Biochemist: The target is a bacterial N5-carboxyaminoimidazole ribonucleotide synthase, an enzyme of purine biosynthesis. The site is a mostly helical surface, faced by a 68-residue minibinder with two helices.

Target: MESQKTIGIIGGGQLGRMLTLAALPLGFRVVALNPTANSPAAQVGAEEIVADLYDGEALQQLAATSDFITIEIEHLDVRALQNIERLGKPVNPSPEIIRIIQDKLFQKEFLDSAGIPVAPFVGIKSEKDARAALKQFNGKMLIKTRLGAYDGRGNMVVESDADIREAFKQFAGTPLYAEQFIPFEKELAVMVARSMDDNIALYPLVQTIHERNICTEVLAPAPVSTDIHKKAFDIANSVAELLQGAGTFGIEMFLTKSGKILINEIAPRVHNSGHYTTEASRTSQFEQHIRAISGLPLGDTSMVVPAAVMINILGERDGPTILEGLGKALSIPETSVHLYGKSPTKIDRKMGHITSTGKTIDQARERAEMARKEISI

Starting binder: NESEEEMDEELQEVFKERKKMVKKVKEKDDEDQGEGLRKIYKKHWKKFKEVFDKYYGGDDDDDDDDDD

Here is the predicted structure of the unmutated complex.
């Protein structure tokens, strides 16, 4: 019998929590590195190293106590990750792909140079560059930060010189790029798993719905034609072949009004668009990630229910975390509630999610919405 | 810093080379396109890795400390 193996996770947030919940039943120990104590991951059984995610000594400590290293957040020190690999500890996904993905301009160039469809884009270093880009993109574009942003927080729609000045003021001191504005019909996503042996498994295509640039709902499977499913899967498979390292990756896509699929962004980790898989798939994205990064066989990605809808539970106020309505939400049929153990609550902070299933997306969505209305946090 | 800018420039050159080669494969023959792309992806991943190793790599002190 082999000795018990340890998964080291950089980050102890809700993704680390759900990775821990998937790893422990497979017989792993989990250690999570997180800047604050009593992290969501620690609350469910991860051992805890409390330190800044950029603390090189803490990262070495994590490596020394772990057999496999993975991440739940991509904004990390890639040099430190490579140092862990030099100690003989596998890091997945690979540090090099994390470096490419964490810089959104390089991510676009990585995809574009491989022939993967993306919206037209250009690097910008000055307001002059931005004015040229605006002309190139026919008077409407996005200015985006290259590093550090999530949930759309580093994006600004730009249609004029005044908008350009505001973007450079708002994002002062941060490297930027410009991207053609794409009027899309739907936003789509695919979770992809890669094994250490470069085997690939794709989850079903889903639709993601955003309000105020924050994902609010995920519909599984995506309500699109068979042709759109095939186009999206062919592109997702090409992206999966291009990627490096083991683990799960979130692939975000736009369906344009003309029926084209464009890649928007890749996450080198478990992803909000895949939370539905816990109830709806044979192997959840979280278990899949653990299996992939530890050298276990990939599991079946197919849905075990006809439809699932995930709704994020976003904080409704700033203050102490006080949960109300859990019992009423759980009275809704085919409904699961996941709470992340975060304190305090903050407006729009991801505090949990609901996944409901049904015979149709409409039924699952109605159930999820009914349950969401009962919860206050 | 200056070495991050140099690494970025070298990565950009690898992106440019790959884009050129991918374009040629897509223009030639759809029947062999998948295999051709996979070969390009593998070749250029090795080049990306070499750039990262050069600027992040640990080839730093193996000869300076052991003169004697």
């Amino acid at each position: 019998m082999e000795s018990q193996k340890t998964i080291g996770i950089i980050g102890g947030g809700q993704l680390g929590r759900m990775l821990t919940l998937a790893a422990l039943p497979l017989g792993f120990r989990v250690v999570a590195l997180n800047p604050t104590a009593n992290s969501p991951a620690a609350q469910v059984g991860a051992e805890e190293i409390v330190a800044d995610l950029y603390d090189g000594e803490a990262l070495q400590q994590l490596a020394a106590t772990s057999d496999f290293i993975t991440i739940e957040i991509e904004h990390l020190d890639v040099r430190a990750l490579q140092n862990i690999e030099r100690l003989g500890k596998p890091v997945n996904p690979s540090p090099e792909i994390i470096r490419i993905i964490q810089d959104k301009l390089f991510q676009k160039e990585f995809l574009d140079s491989a022939g993967i469809p993306v919206a037209p884009f250009v690097g910008i270093k000055s307001e002059k560059d931005a004015r040229a880009a605006l002309k190139q993109f026919n008077g409407k574009m996005l200015i985006k930060t290259r590093l550090g942003a999530y949930d759309g927080r580093g994006n600004m729609v730009v249609e004029s010189d005044a908008d350009i000045r505001e973007a450079f003021k708002q994002f002062a001191g941060t490297p930027l790029y410009a991207e053609q504005f794409i009027p899309f019909e739907k936003e789509l996503a695919v979770m992809v798993a890669r094994s250490m042996d470069d085997n690939i498994a794709l989850y079903p295509l889903v639709q993601t719905i955003h309000e105020r640039n924050i994902c609010t709902e995920v519909l599984a499977p995506a309500p699109v034609s068979t042709d759109i499913h095939k186009k999206a899967f062919d592109i997702a498979n090409s992206v999966a072949e291009l990627l490096q390292g083991a683990g799960t990756f979130g692939i975000e896509m736009f369906l344009t009004k003309s029926g084209k699929i464009l890649i928007n962004e890749i996450a080198p980790r478990v992803h909000n668009s895949g939370h539905y898989t816990t109830e709806a798939s044979r192997t959840s994205q979280f278990e899949q990630h653990i299996r992939a990064i530890s050298g276990l066989p990939l599991g079946d990605t197919s849905m075990v229910v006809p439809a699932a809808v995930m709704i994020n539970i976003l904080g409704e106020r700033d203050g102490p975390t006080i949960l109300e309505g859990l019992g009423k939400a759980l009275s809704i049929p085919e409904t699961s509630v996941h709470l992340y153990g975060k304190s305090p609550t903050k407006i729009d902070r991801k505090m949990g999610h609901i996944t409901s299933t049904g015979k149709t997306i409409d039924q699952a969505r109605e159930r999820a919405e009914m349950a969401r209305k009962e919860i206050s946090i | 810093n200056e070495s991050e800018e140099e690494m970025d420039e070298e990565l950009q050159e690898v992106f440019k080379e790959r884009k050129k080669m991918v374009k040629k494969v897509k223009e030639k023959d759809d029947e062999d396109q998948g295999e051709g792309l996979r070969k390009i992806y593998k070749k250029h991943w090795k080049k990306f890795k070499e750039v990262f190793d050069k600027y992040y790599g640990g080839d730093d002190d193996d000869d300076d400390d052991d003169d004697d």

Structural biologist: The site has a greasy patch, including Ile100, Phe106 and Phe110, among charged residues. Every residue we number above 68 is the target's; the rest are the binder's. All structures and outcomes here are computed, so experiments might disagree.

Biochemist: Does R18Q with F52Y reduce the binder's affinity?

Structural biologist: No, predicted affinity stays about level. On helix 1, Gln18 keeps arginine's hydrogen bond to target Ser113 but loses Phe110 and Ala114. On helix 2, Tyr52 trades packing on Ile100 for a hydrogen bond to the Glu96 backbone. Neither mutation is kept.

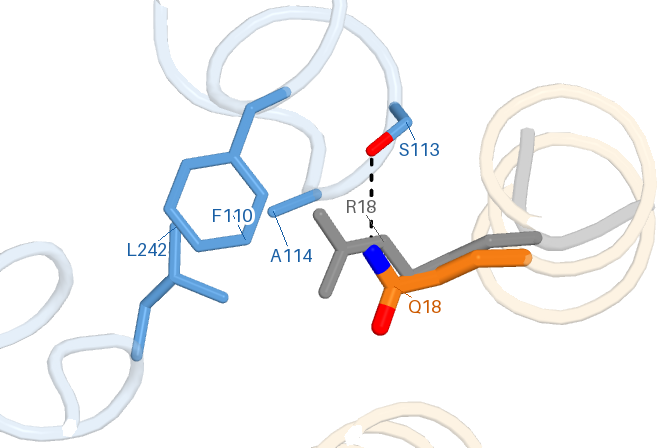
R18Q near target Phe110, Ser113 and Ala114, with the old side chain gray, the new orange and target residues blue. Only one of the repeated predictions is pictured each time, with dashes for its possible hydrogen bonds; the description keeps to bonds found in a majority of the models.

Biochemist: Is the combination E4A, D8S and F15H favourable or unfavourable?

Structural biologist: Strongly unfavourable, with no reliable complex predicted. Glu4 has no steady partner, but Asp8 pairs with target Arg99, and Phe15 lies against Phe106 and Phe110. Serine lacks the charge and histidine is more polar, so either could be responsible.

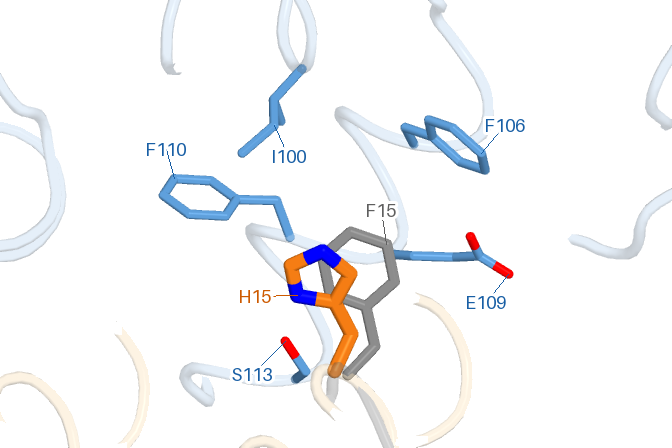
F15H overlaid on the earlier pose, near target Phe106, Glu109 and Phe110.

Biochemist: With E4Y, Q12M and Y56R, would the complex be more or less stable?

Structural biologist: About equally stable in the model. Tyr4 reaches target Arg79, and Met12 replaces a hydrogen bond to Glu109 with packing there and on Phe106. Arg56 gives up tyrosine's contacts and sits near the like-charged Arg86. Gains and losses may cancel.

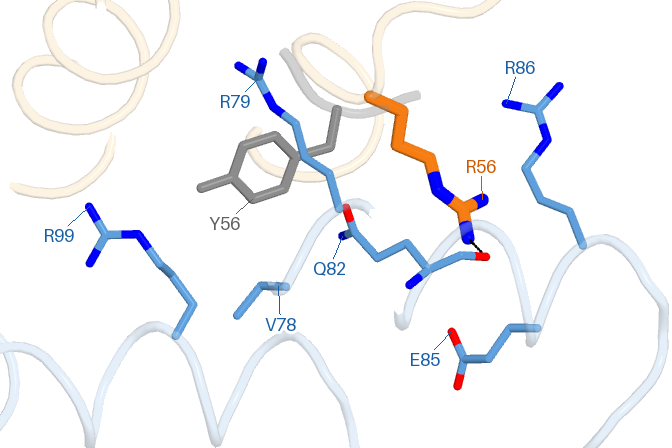
Y56R among target Val78, Arg79, Gln82, Arg86 and Arg99.

Biochemist: What do R38H, D53Q and Y56H do to affinity?

Structural biologist: They cut predicted affinity sharply, leaving the binder's placement uncertain. His38 is unlikely to sustain arginine's salt bridge with target Glu241. That is my suspect, since Gln53 should relieve repulsion from Glu96 and the previous mutant tolerates losing Tyr56, but nothing isolates it.

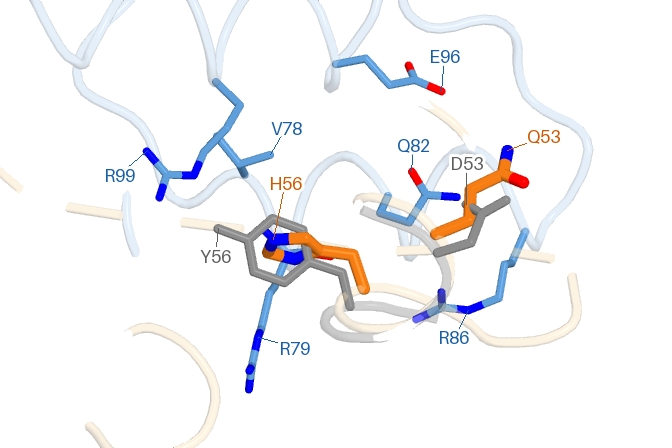
Y56H and D53Q near target Arg79, Gln82, Glu96 and Arg99.

Biochemist: Do R18K, Y41F and Y55L reduce affinity?

Structural biologist: Yes, greatly, by prediction. Phe41 still packs on target Ala114 and Leu242 but lacks the hydroxyl that bonds to the Ala114 backbone. Leu55 loses a backbone hydrogen bond with Arg79. Lys18 holds only Ser113, like the tolerated Gln18, which suggests the tyrosines matter more.

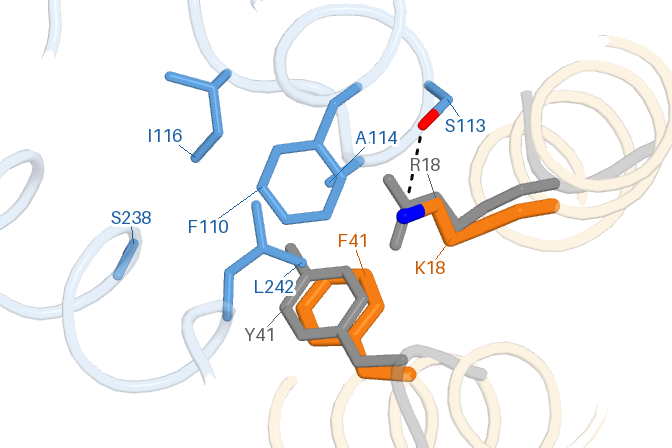
R18K and Y41F near target Ser113, Ala114 and Leu242.

Biochemist: How would you class F15K, V22A and F52I for binding?

Structural biologist: Very unfavourable; the model finds no convincing arrangement. Lys15 would bring charge to the target's phenylalanines, Ala22 shortens the side chain resting on Ala114, and Ile52 removes the ring spanning Glu96, Arg99 and Ile100. Any could contribute.

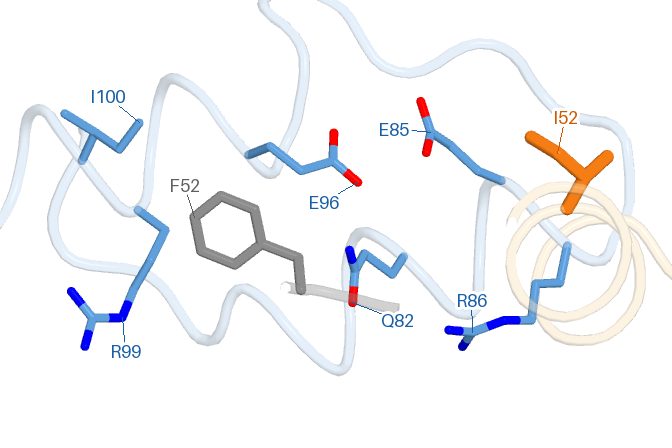
F52I superimposed on the earlier pose, near target Glu96, Arg99 and Ile100.

Biochemist: If K26E and F48Y went in, how stable would the complex be?

Structural biologist: Much less stable, as modelled. Lys26 donates a hydrogen bond to the backbone of target Gly115, which glutamate cannot do. Tyr48 still meets Phe110, though its hydroxyl may suit that greasy spot poorly. Their shares of the loss are unclear.

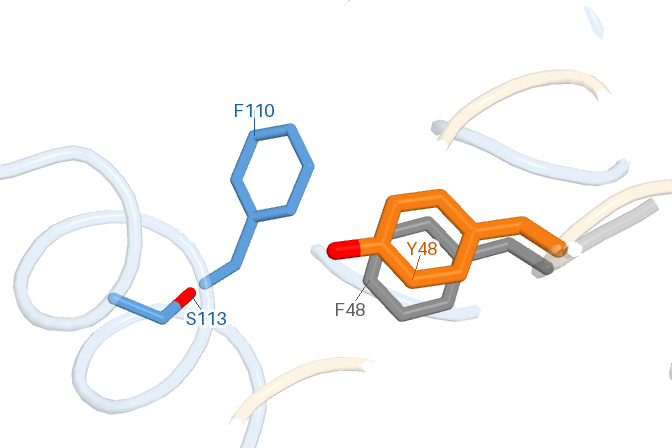
F48Y beside target Phe110 and Ser113.

Biochemist: What happens to affinity with M7E and F52A?

Structural biologist: Predicted affinity falls steeply. Glu7 gains a salt bridge with target Arg99, which methionine only grazes. But Ala52 loses the ring's packing on Glu96, Arg99 and Ile100, probably leaving a gap that an ion pair cannot offset.

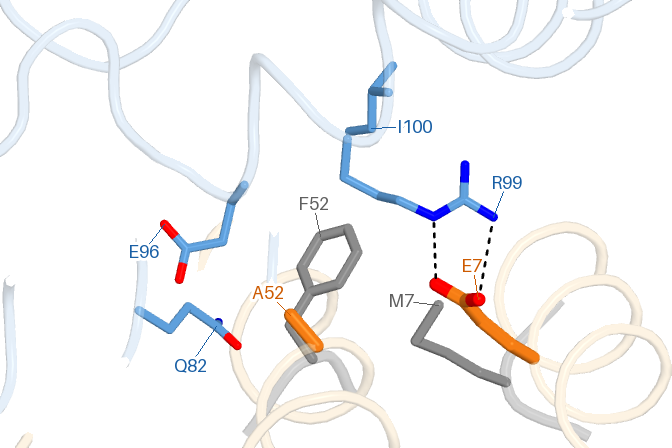
F52A and M7E near target Glu96, Arg99 and Ile100.

Biochemist: Does Y56E with G57Y weaken binding?

Structural biologist: Yes, it is predicted to. At the end of helix 2, Glu56 pairs with target Arg99 but gives up packing on Val78, Arg79 and Gln82. Tyr57 adds contacts with Gln82 and Arg86, while Phe15 slips off Phe106. The contacts offer no clear cause.

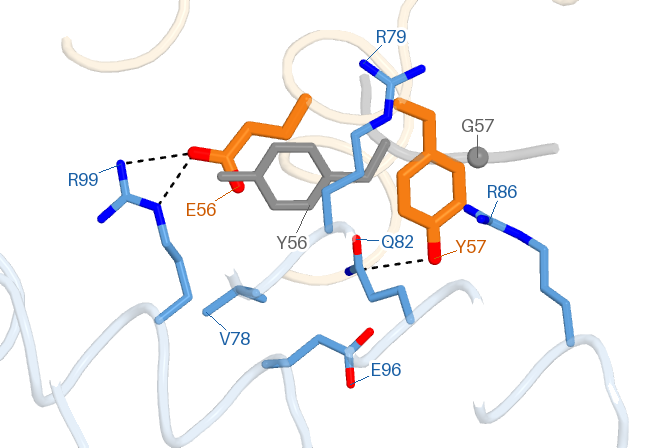
Y56E and G57Y near target Arg79, Gln82, Arg86 and Arg99.

Biochemist: Are D8F, K19N and K49H favourable or unfavourable?

Structural biologist: Highly unfavourable, with no trustworthy pose computed. Each replaces a salt-bridging residue: Asp8 pairs with target Arg99, Lys19 with Asp112, and Lys49 with Glu96. Losing these together may remove much of the charge matching that orients the helices.

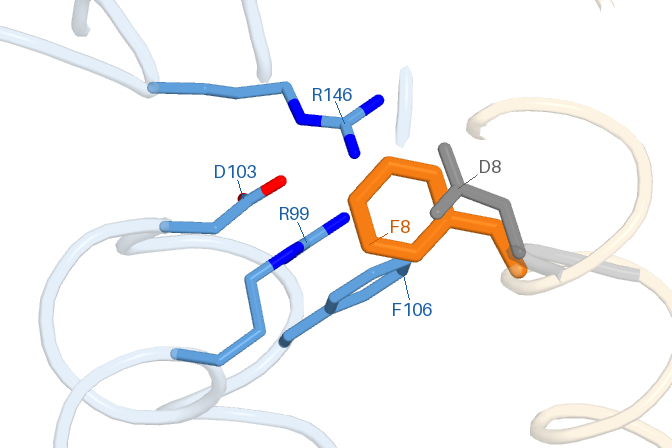
D8F laid onto the earlier pose, near target Arg99 and Phe106.

Biochemist: Would R18N and G58Y make the complex more or less stable?

Structural biologist: Far less stable, the prediction says. Asn18 reaches only the backbone of target Ser113, and Tyr58, in the loop beyond helix 2, merely brushes Arg86. Asparagine may be too short, or the loop may need glycine's flexibility.

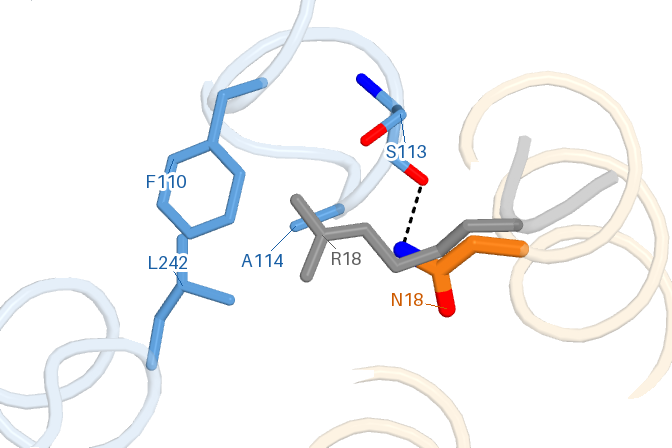
R18N near target Phe110, Ser113 and Ala114.

Biochemist: And what do Q12R and Y55R do to affinity?

Structural biologist: They leave predicted affinity roughly unchanged. Arg12 turns the hydrogen bond with target Glu109 into a salt bridge and packs on Phe106, but nearby Arg146 may repel it. Arg55 preserves the backbone bond with Arg79. The starting design remains the running best.

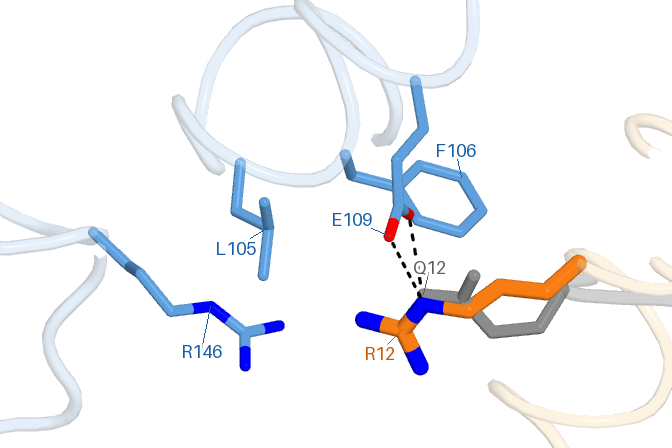
Q12R among target Phe106, Glu109 and Arg146.

Biochemist: Does F15L with R18Q lower affinity?

Structural biologist: No, it raises predicted affinity. Leu15 keeps phenylalanine's contacts with target Phe106, Glu109 and Phe110 and adds Ser113, while Gln18 retains just its hydrogen bond to Ser113. R18Q brings no net gain alongside F52Y, so leucine's fit may help, though it is never tested alone. Both mutations enter the running best.

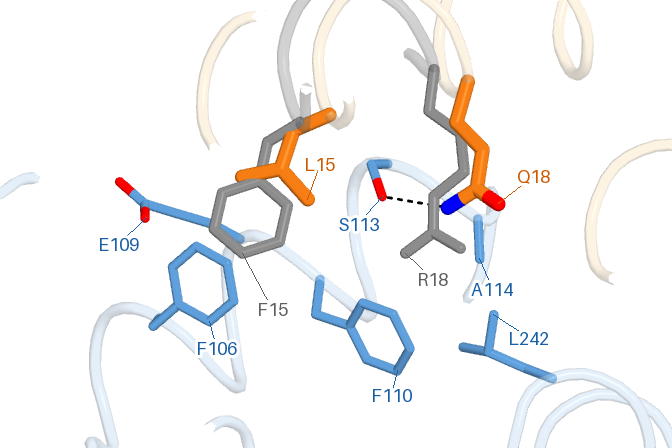
F15L and R18Q near target Phe106, Glu109, Phe110 and Ser113.

Biochemist: On that background, are D8N, W45M and F48M favourable or unfavourable?

Structural biologist: Favourable, by prediction. Asn8 holds target Arg99 through a hydrogen bond instead of a salt bridge. Met45 leaves Glu96, keeps Ile97, Ile100 and Gln244, and picks up Phe110. Met48 extends from Phe110 to Ile100 and Phe106. Flexible methionines may mould to this patch better than rings, but the mutations share the credit, and all are kept.

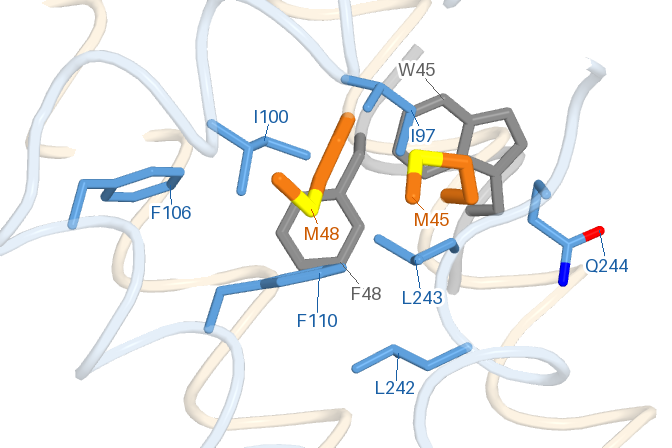
W45M and F48M near target Ile97, Ile100, Phe106 and Phe110.

Biochemist: Which design comes out best overall?

Structural biologist: That last mutant, which carries D8N, F15L, R18Q, W45M and F48M and has a confidently predicted interface.

Final binder: NESEEEMNEELQEVLKEQKKMVKKVKEKDDEDQGEGLRKIYKKHMKKMKEVFDKYYGGDDDDDDDDDD

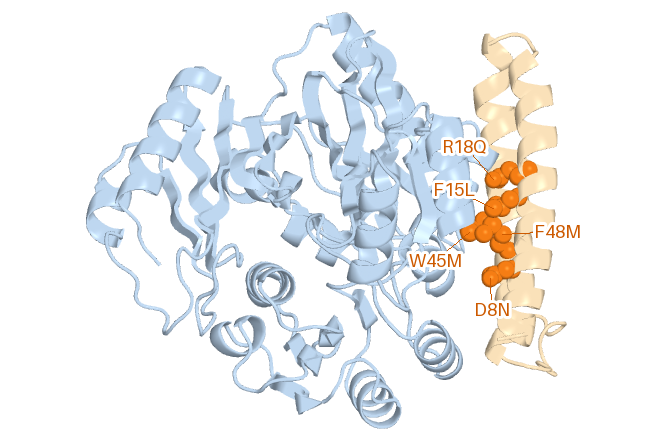
The final complex, with the target pale blue, the binder pale orange and side chains that differ from the start as orange spheres.

Biochemist: So what does this target want from a binder?

Structural biologist: The predictions favour hydrophobic cover for target Ile97, Ile100, Phe106 and Phe110, supplied by binder Leu11, Leu15, Met45 and Met48, with an aromatic ring at position 52.

Around that core, they favour polar partners. Binder Lys19, Arg38 and Lys49 pair with target Asp112, Glu241 and Glu96, while Glu4 and Asn8 engage Arg99 and Gln18 bonds to Ser113. Tyr41 and Lys26 donate hydrogen bonds to the target backbone at Ala114 and Gly115.

They argue against polar or charged residues at 15, shrinking 52, and stripping away the salt bridges or backbone hydrogen bonds. Since every mutant combines mutations, each of these positional preferences remains an inference.